# Minibinder variants against a Mycobacteriales colicin D immunity protein domain-containing protein

The target is a colicin D immunity protein domain-containing protein from Mycobacteriales, or possibly one domain of it.

Target sequence: MTHQNNAEPQGLTLYEDILRRFISGEIDAPTFESEYLTTFKSEKTRFGPPVFDLLDALFADVDDYVADAQLRAEAGGLDDEQLRQRASATYRRLFTER

Starting binder sequence: SKLKRKIIAFLILVIKKLSIHPNPAAEEVKEILEKAKEANAEELKELVAELIEILKQNSKFISERIFKKLEKLLEKAKEEEQ

In silico complex, binder last:
């Protein structure tokens, strides 16, 4: 199935899938963390600034995510639902808004 | 100490992030973690400074937000060394 939306080049299909699965609850936050960081850190596509800025901002949020509540109490960071809110906002901006 | 617990927790977090996309720097950070467990205030300051330098060499894999948090920890470690 080919996804064509208002986003930039072909490389966004994997990000759409990762985001949609997390937002829907199909995957949990630790799984999303792993998939997003692996995908973003390995990314070879040169996205334009509007798209890249959104992906990079989410990278910062995922990097700030701490799954373990005890560790989060000491180090700070986002919990599961805060991360889901950030992912949802990014999904809307990439795939449902403009 | 409270500062020491924060530093140890942050070291554990950084190791996890560096391990998701395997990076040899994770082993260097693990060594710092072991030293931090037994460190005094002066040693903690030096260990945080060392961590910052390691992460600068690996900045593609760590967000700027992490660096900002580390700089704050270093400043606190300098204050408590006194």
């Amino acid at each position: 199935m080919t996804h064509q939306n208002n986003a930039e080049p072909q490389g966004l299909t994997l990000y759409e899938d990762i985001l949609r699965r997390f937002i829907s609850g199909e995957i949990d936050a630790p799984t999303f963390e792993s998939e997003y960081l692996t995908t973003f850190k390995s990314e070879k596509t040169r996205f334009g600034p509007p798209v890249f800025d959104l992906l990079d901002a989410l990278f910062a949020d995922v990097d700030d995510y701490v799954a373990d509540a005890q560790l989060r109490a000491e180090a700070g960071g986002l919990d599961d639902e805060q991360l889901r809110q950030r992912a949802s906002a990014t999904y809307r901006r990439l795939f449902t808004e403009r | 100490s409270k500062l020491k617990r924060k530093i140890i927790a942050f070291l554990i977090l950084v190791i996890k992030k560096l391990s998701i996309h395997p990076n040899p720097a994770a082993e260097e950070v693990k060594e710092i973690l072991e030293k931090a467990k037994e460190a005094n205030a002066e040693e903690l300051k030096e260990l945080v400074a060392e961590l910052i330098e390691i992460l600068k060499q690996n900045s593609k894999f760590i967000s700027e937000r992490i660096f900002k948090k580390l700089e704050k920890l270093l400043e606190k470690a300098k204050e408590e060394e006194q």

All structures here are predicted, and each statement about binding is computed from their interfaces rather than measured.

## Helix 4, helix 1 and the target's acidic residues

The first mutant carries R65->V in binder helix 4, and the modelled interaction stays about the same. Arginine lies against target A60 and forms salt bridges with D61 and D64, whereas valine only touches D64. Losing the bridges may be offset by removing a positive charge near target R86. The starting design remains the template, the best design so far.

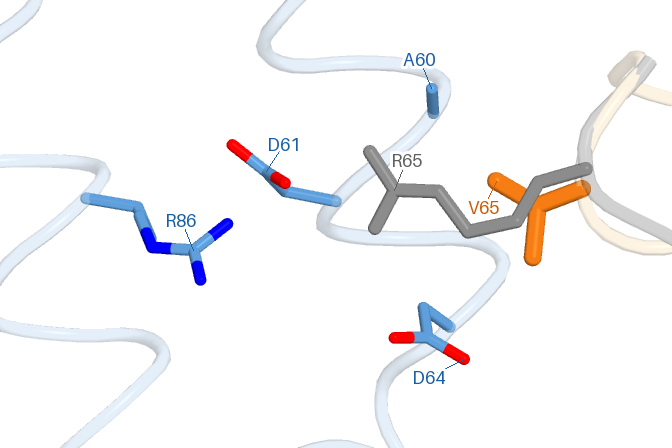
R65->V beside target A60, D61, D64 and R86, with the old side chain gray, the new one orange and target residues blue. Here and below, any dashes link polar atoms that lie close in one sampled model; some don't hold up in repeat predictions, and the text doesn't count them.

Combining I12->M and K17->R in helix 1 with I62->V in the loop before helix 4 is computed to be highly unfavorable. The mutant cannot be placed reliably on the target. Template K17 pairs with target E33 and hydrogen-bonds to the target backbone at V62 and Y65. Arginine's broader tip may not fit there, although no change is isolated.

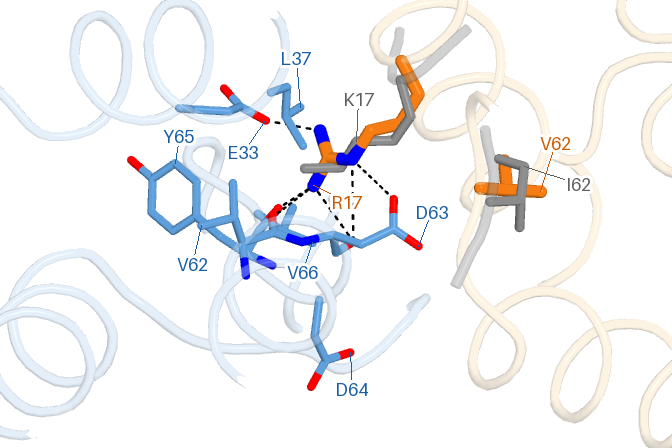
K17->R and I62->V with target E33, L37 and V62 through V66.

With K16->H in helix 1, the design is expected to be a stronger binder. Lysine's salt bridge to target E33 gives way to a hydrogen bond and packing against the same residue, suggesting that a compact polar ring suits this site better than a flexible charge. This mutant becomes the template.

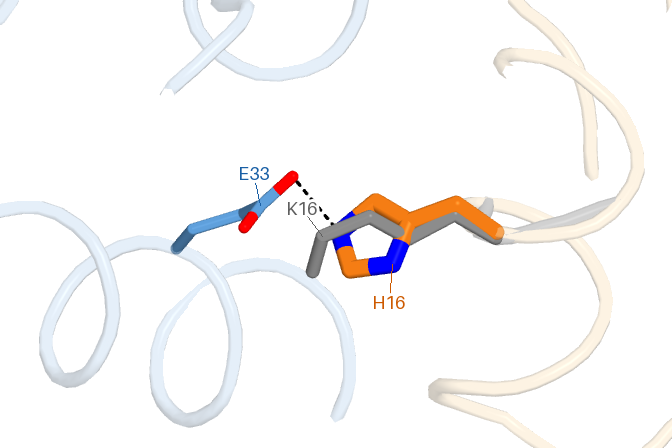
K16->H next to target E33.

The loop change I62->G and the helix 4 change I66->T together make the modelled interaction much stronger. Binder position 62 only grazes target F59 and D63 with either residue. At 66, a marginal hydrophobic contact with target D63 becomes a hydrogen bond. Giving the carboxylate a hydroxyl partner is a plausible source of the gain, but this mutant does not separate the changes. Both are carried forward, even though binder K17 and F61 lose contacts with target K41.

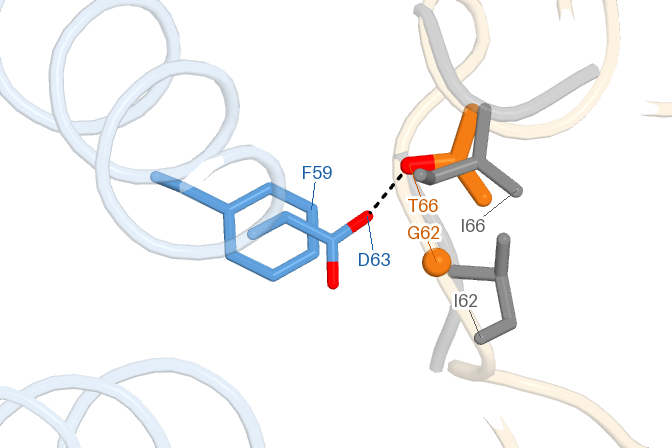
I62->G and I66->T with target F59 and D63.

R5->L, early in helix 1, is computed to be roughly neutral and is not kept. The salt bridge to target E74 disappears and leucine scarcely reaches that residue, so the charge pair appears to contribute little.

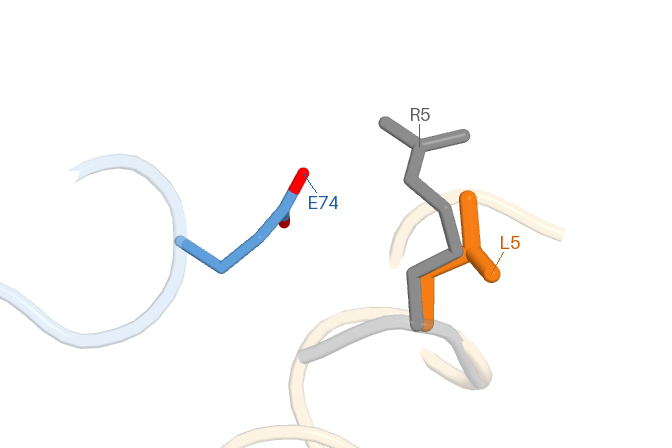
R5->L near target E74.

## The loops and their flanking helices

A mutant with I12->D in helix 1, I20->H in the following loop and R65->N in helix 4 is expected to be a much weaker binder. No dependable complex is predicted. In the template, I12 rests on target L71 and I20 on target E33, S34 and L37. Making both polar may remove needed hydrophobic packing, an effect inseparable here from replacing R65.

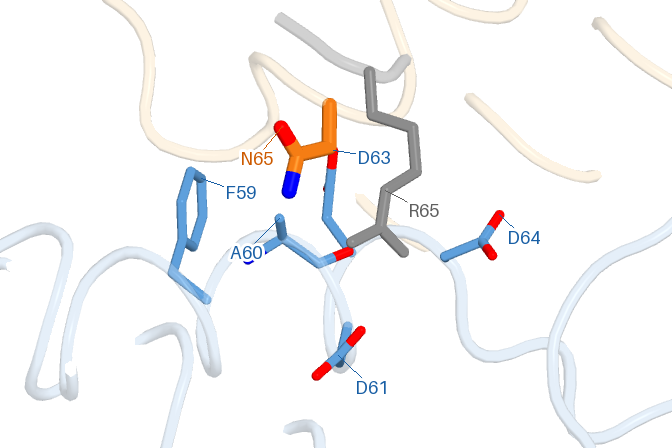
R65->N laid onto the template's pose, with target A60, D61 and D64 among the residues drawn.

The modelled interaction gets much weaker with K60->E, G62->I and S63->Y, all in the loop before helix 4. Binder S63 sits against target F59 and A60 and hydrogen-bonds to D63 through both backbone and side chain. Tyrosine touches target L37, F59 and D63 but makes neither bond, which may explain the decline. New hydrogen bonds from binder E60 to target K41 and from binder K69 to target A75 do not compensate.

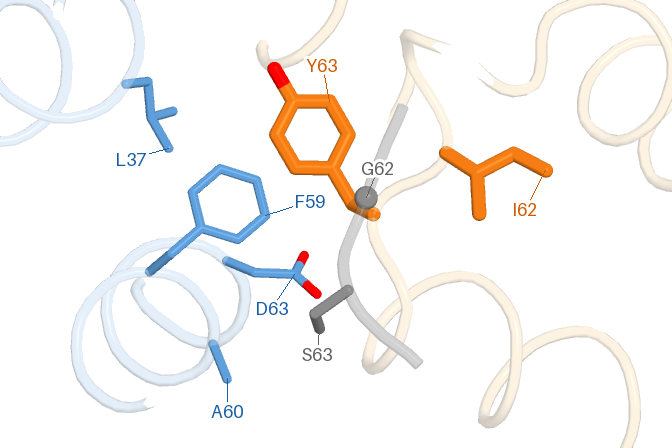
S63->Y and G62->I with target L37, F59, A60 and D63.

The loop changes I20->R and S63->W, joined by R65->K in helix 4, are computed to be very unfavorable. The binding mode becomes uncertain, leaving only the old contacts as a guide. Tryptophan is probably too large for serine's place beside target F59 and A60, and arginine puts a charge where isoleucine meets target L37.

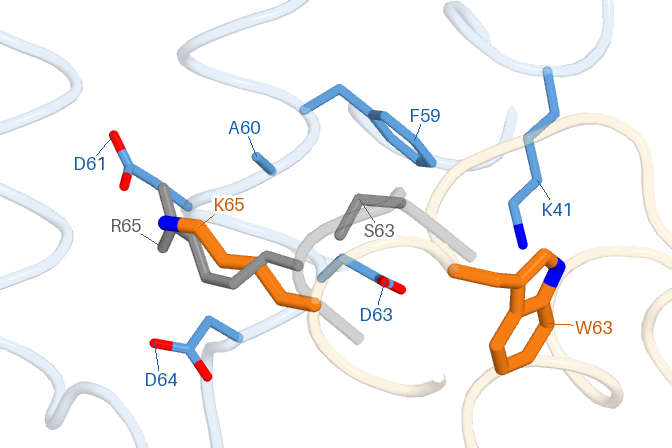
R65->K and S63->W laid onto the template's pose, near target K41, F59, A60, D61, D63 and D64.

## The face of helix 1

F10->M with K17->F, both in helix 1, yields what is expected to be a far weaker binder. Its position on the target is unresolved. Template F10 touches target A75 and could matter, but phenylalanine at 17 clearly cannot supply lysine's salt bridge or side-chain hydrogen bonds. Alongside the mutant containing K17->R, this suggests a specific need for lysine, though neither tests it alone.

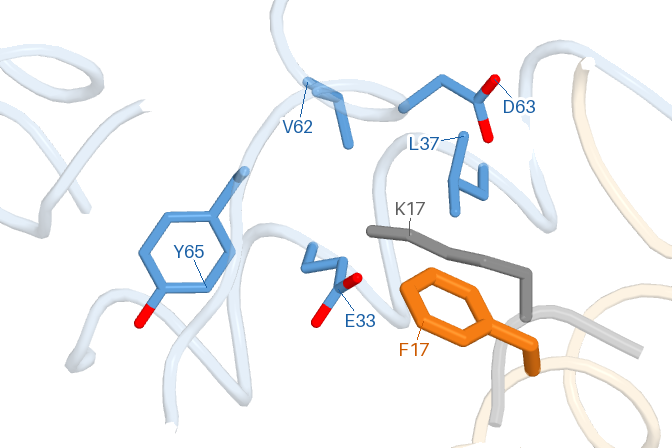
K17->F among target E33, L37, V62, D63 and Y65.

When A9->M and I12->K in helix 1 accompany E27->K in helix 2, the modelled interaction weakens sharply. Methionine extends alanine's contact with target E74 to Q70 and L71, but lysine at 12 abandons L71, and binder S63 loses its packing against target F59 and A60. Position 27 makes no lasting contact with either residue. The loss of hydrophobic I12 is one likely contributor.

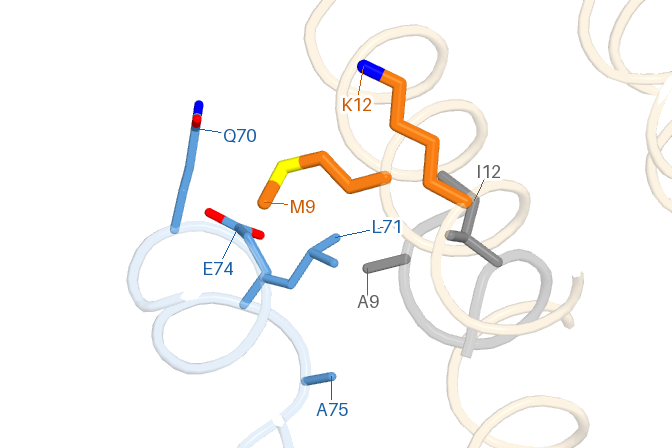
A9->M and I12->K with target Q70, L71, E74 and A75.

K6->Y and L13->Y in helix 1, plus S63->V in the loop, are computed to be strongly unfavorable. Binder Y6 hydrogen-bonds to target E74, and Y13 retains leucine's partners, target V66 and L71. However, valine at 63 disengages, the binder shifts, and its A9, F10 and I12 lose their packing while L73 and K76 reach target E74. Either the larger rings or the missing serine hydroxyl could drive this rearrangement.

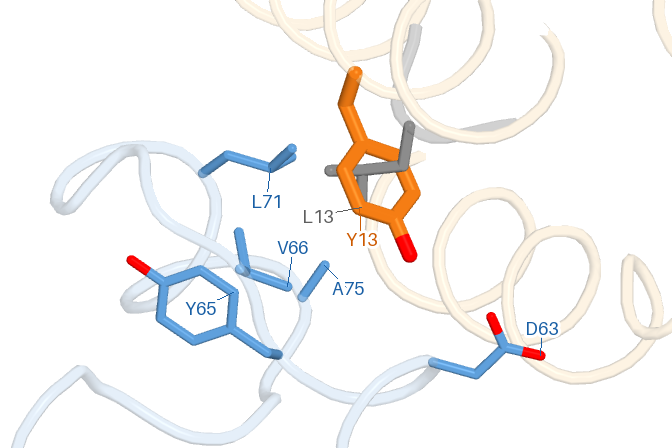
L13->Y with target D63, Y65, V66, L71 and A75.

## Around target D64, E74 and E33

R65->Y alone, in helix 4, makes the modelled interaction much weaker. Tyrosine keeps contact with target D64 but gives up A60 and the salt bridges to D61 and D64. Valine loses the same contacts without penalty in the starting design, so those losses do not fully explain the result. The ring's bulk or the different template may be responsible.

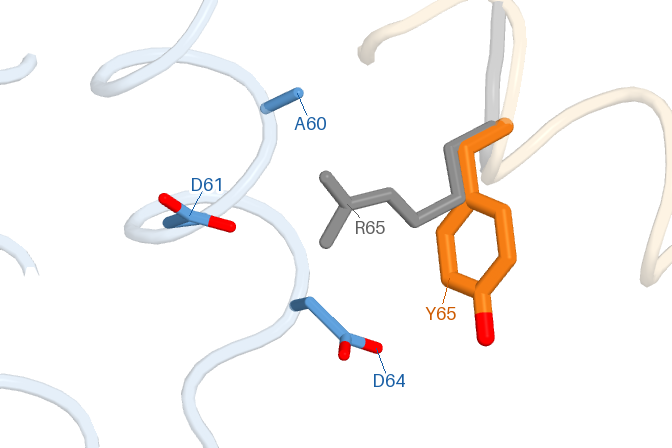
R65->Y beside target A60, D61 and D64.

The helix 1 mutant carrying R5->H and H16->K is expected to be a much weaker binder. Histidine at 5 loses the salt bridge to target E74, and lysine at 16 lies against target L71 instead of bonding to E33. Because R5->L is tolerated and K16->H is favorable by itself, position 16 is the likelier cause.

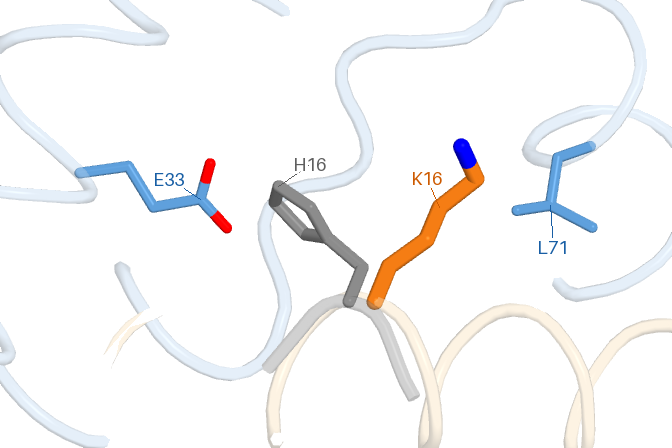
H16->K with target E33 and L71.

Pairing K6->N in helix 1 with R65->Y in helix 4 is computed to be unfavorable, though less so than R65->Y alone. In a shifted pose, asparagine meets target E74 and tyrosine rests on target A60 and D64 without salt bridges. Binder K2 replaces R5 as the charged partner of E74. This repositioning may partly accommodate the ring.

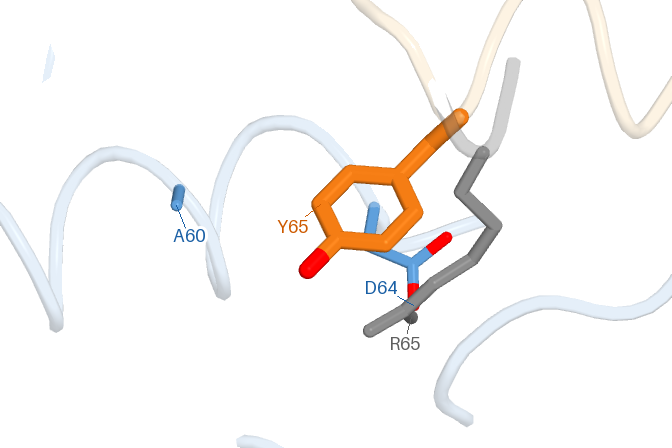
R65->Y near target A60 and D64, with the old binder laid onto the new pose.

H16->Q in helix 1 and G62->K in the loop leave the modelled interaction far weaker. Glutamine reproduces neither histidine's hydrogen bond nor its packing with target E33, and lysine finds no stable partner. Binder K17 and S63 also lose packing contacts. Polarity alone may be insufficient at 16, although the loop change could share the blame.

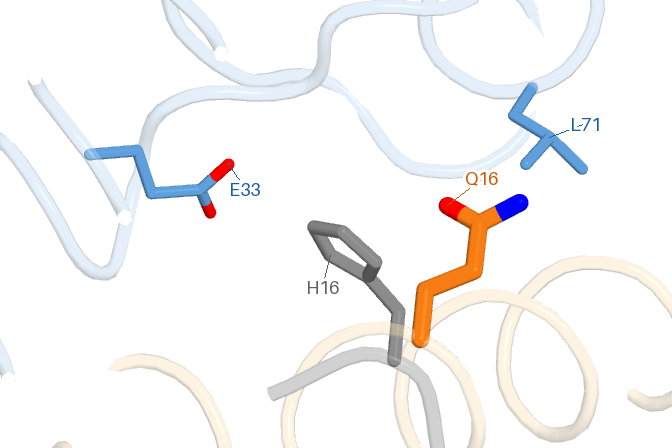
H16->Q with target E33 and L71.

## The target surface from F59 to L71

E38->N in helix 2 with G62->I in the loop is computed to be about neutral, and the template stays. Binder position 38 does not engage the target, and isoleucine at 62, like glycine, only brushes target F59 and D63. Since restoring isoleucine appears to cost little, the earlier gain from I62->G with I66->T probably comes mainly from threonine.

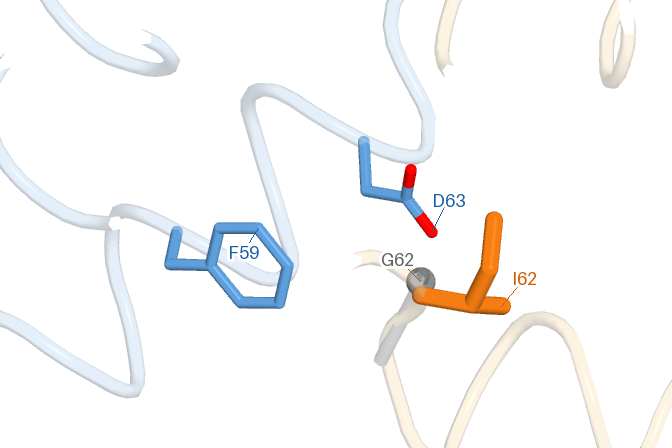
G62->I near target F59 and D63.

With K6->Q and L13->I in helix 1 and H21->P in the following loop, the mutant is expected to be a stronger binder. Each position keeps its target partners: 6 skims E74, 13 lies on V66 and L71, and 21 rests against K41. Binder I20 gains a backbone hydrogen bond to K41, perhaps because proline restrains the loop in a suitable shape. No single change can be credited, and all three are kept.

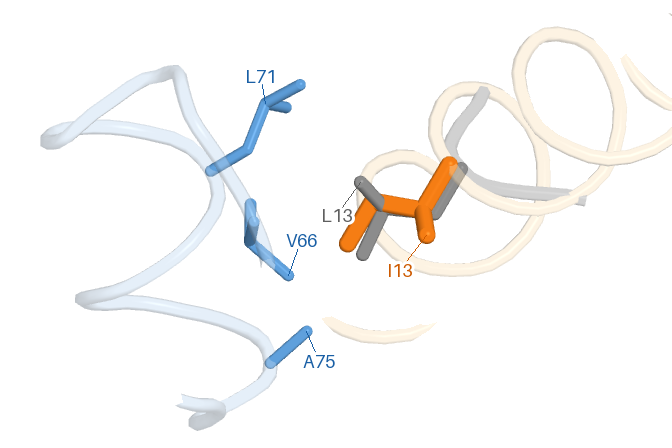
L13->I with target V66, L71 and A75.

## The complete interface

This last mutant is the best of the series. It differs from the start by K6->Q, L13->I, K16->H, H21->P, I62->G and I66->T, has a confidently predicted interface, and is expected to be a much stronger binder than the starting design.

Final binder sequence: SKLKRQIIAFLIIVIHKLSIPPNPAAEEVKEILEKAKEANAEELKELVAELIEILKQNSKFGSERTFKKLEKLLEKAKEEEQ

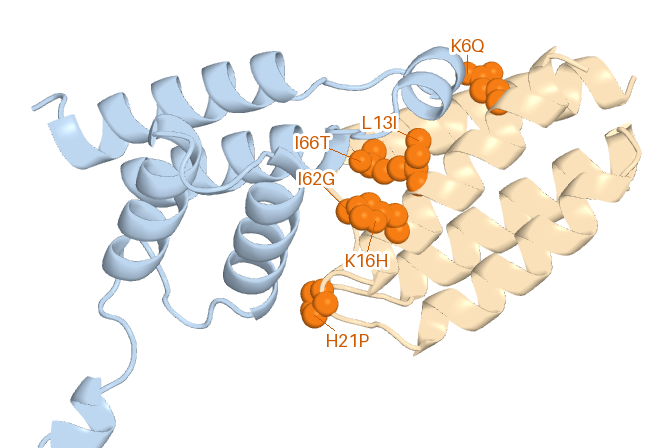
The whole final complex, with the target pale blue, the binder pale orange and side chains that differ from the start as orange spheres.

The predictions favor a binder that meets this acidic surface with well-placed hydrogen bonds. Histidine at 16 and lysine at 17 engage target E33, with lysine also reaching the target backbone. Small hydroxyl-bearing residues, serine at 63 and threonine at 66, serve target D63. Aliphatic side chains at 12 and 13 cover the target's V66 and L71 patch, while isoleucine at 20 covers L37 and proline at 21 fits beside K41.

The salt bridges from binder R5 and R65 appear more dispensable, although tyrosine at 65 is disfavored. Mostly on the evidence of combined changes, the predictions also argue against replacing H16 or K17, placing charged or polar residues at 12 or 20, and putting a bulky or hydrophobic side chain at 63.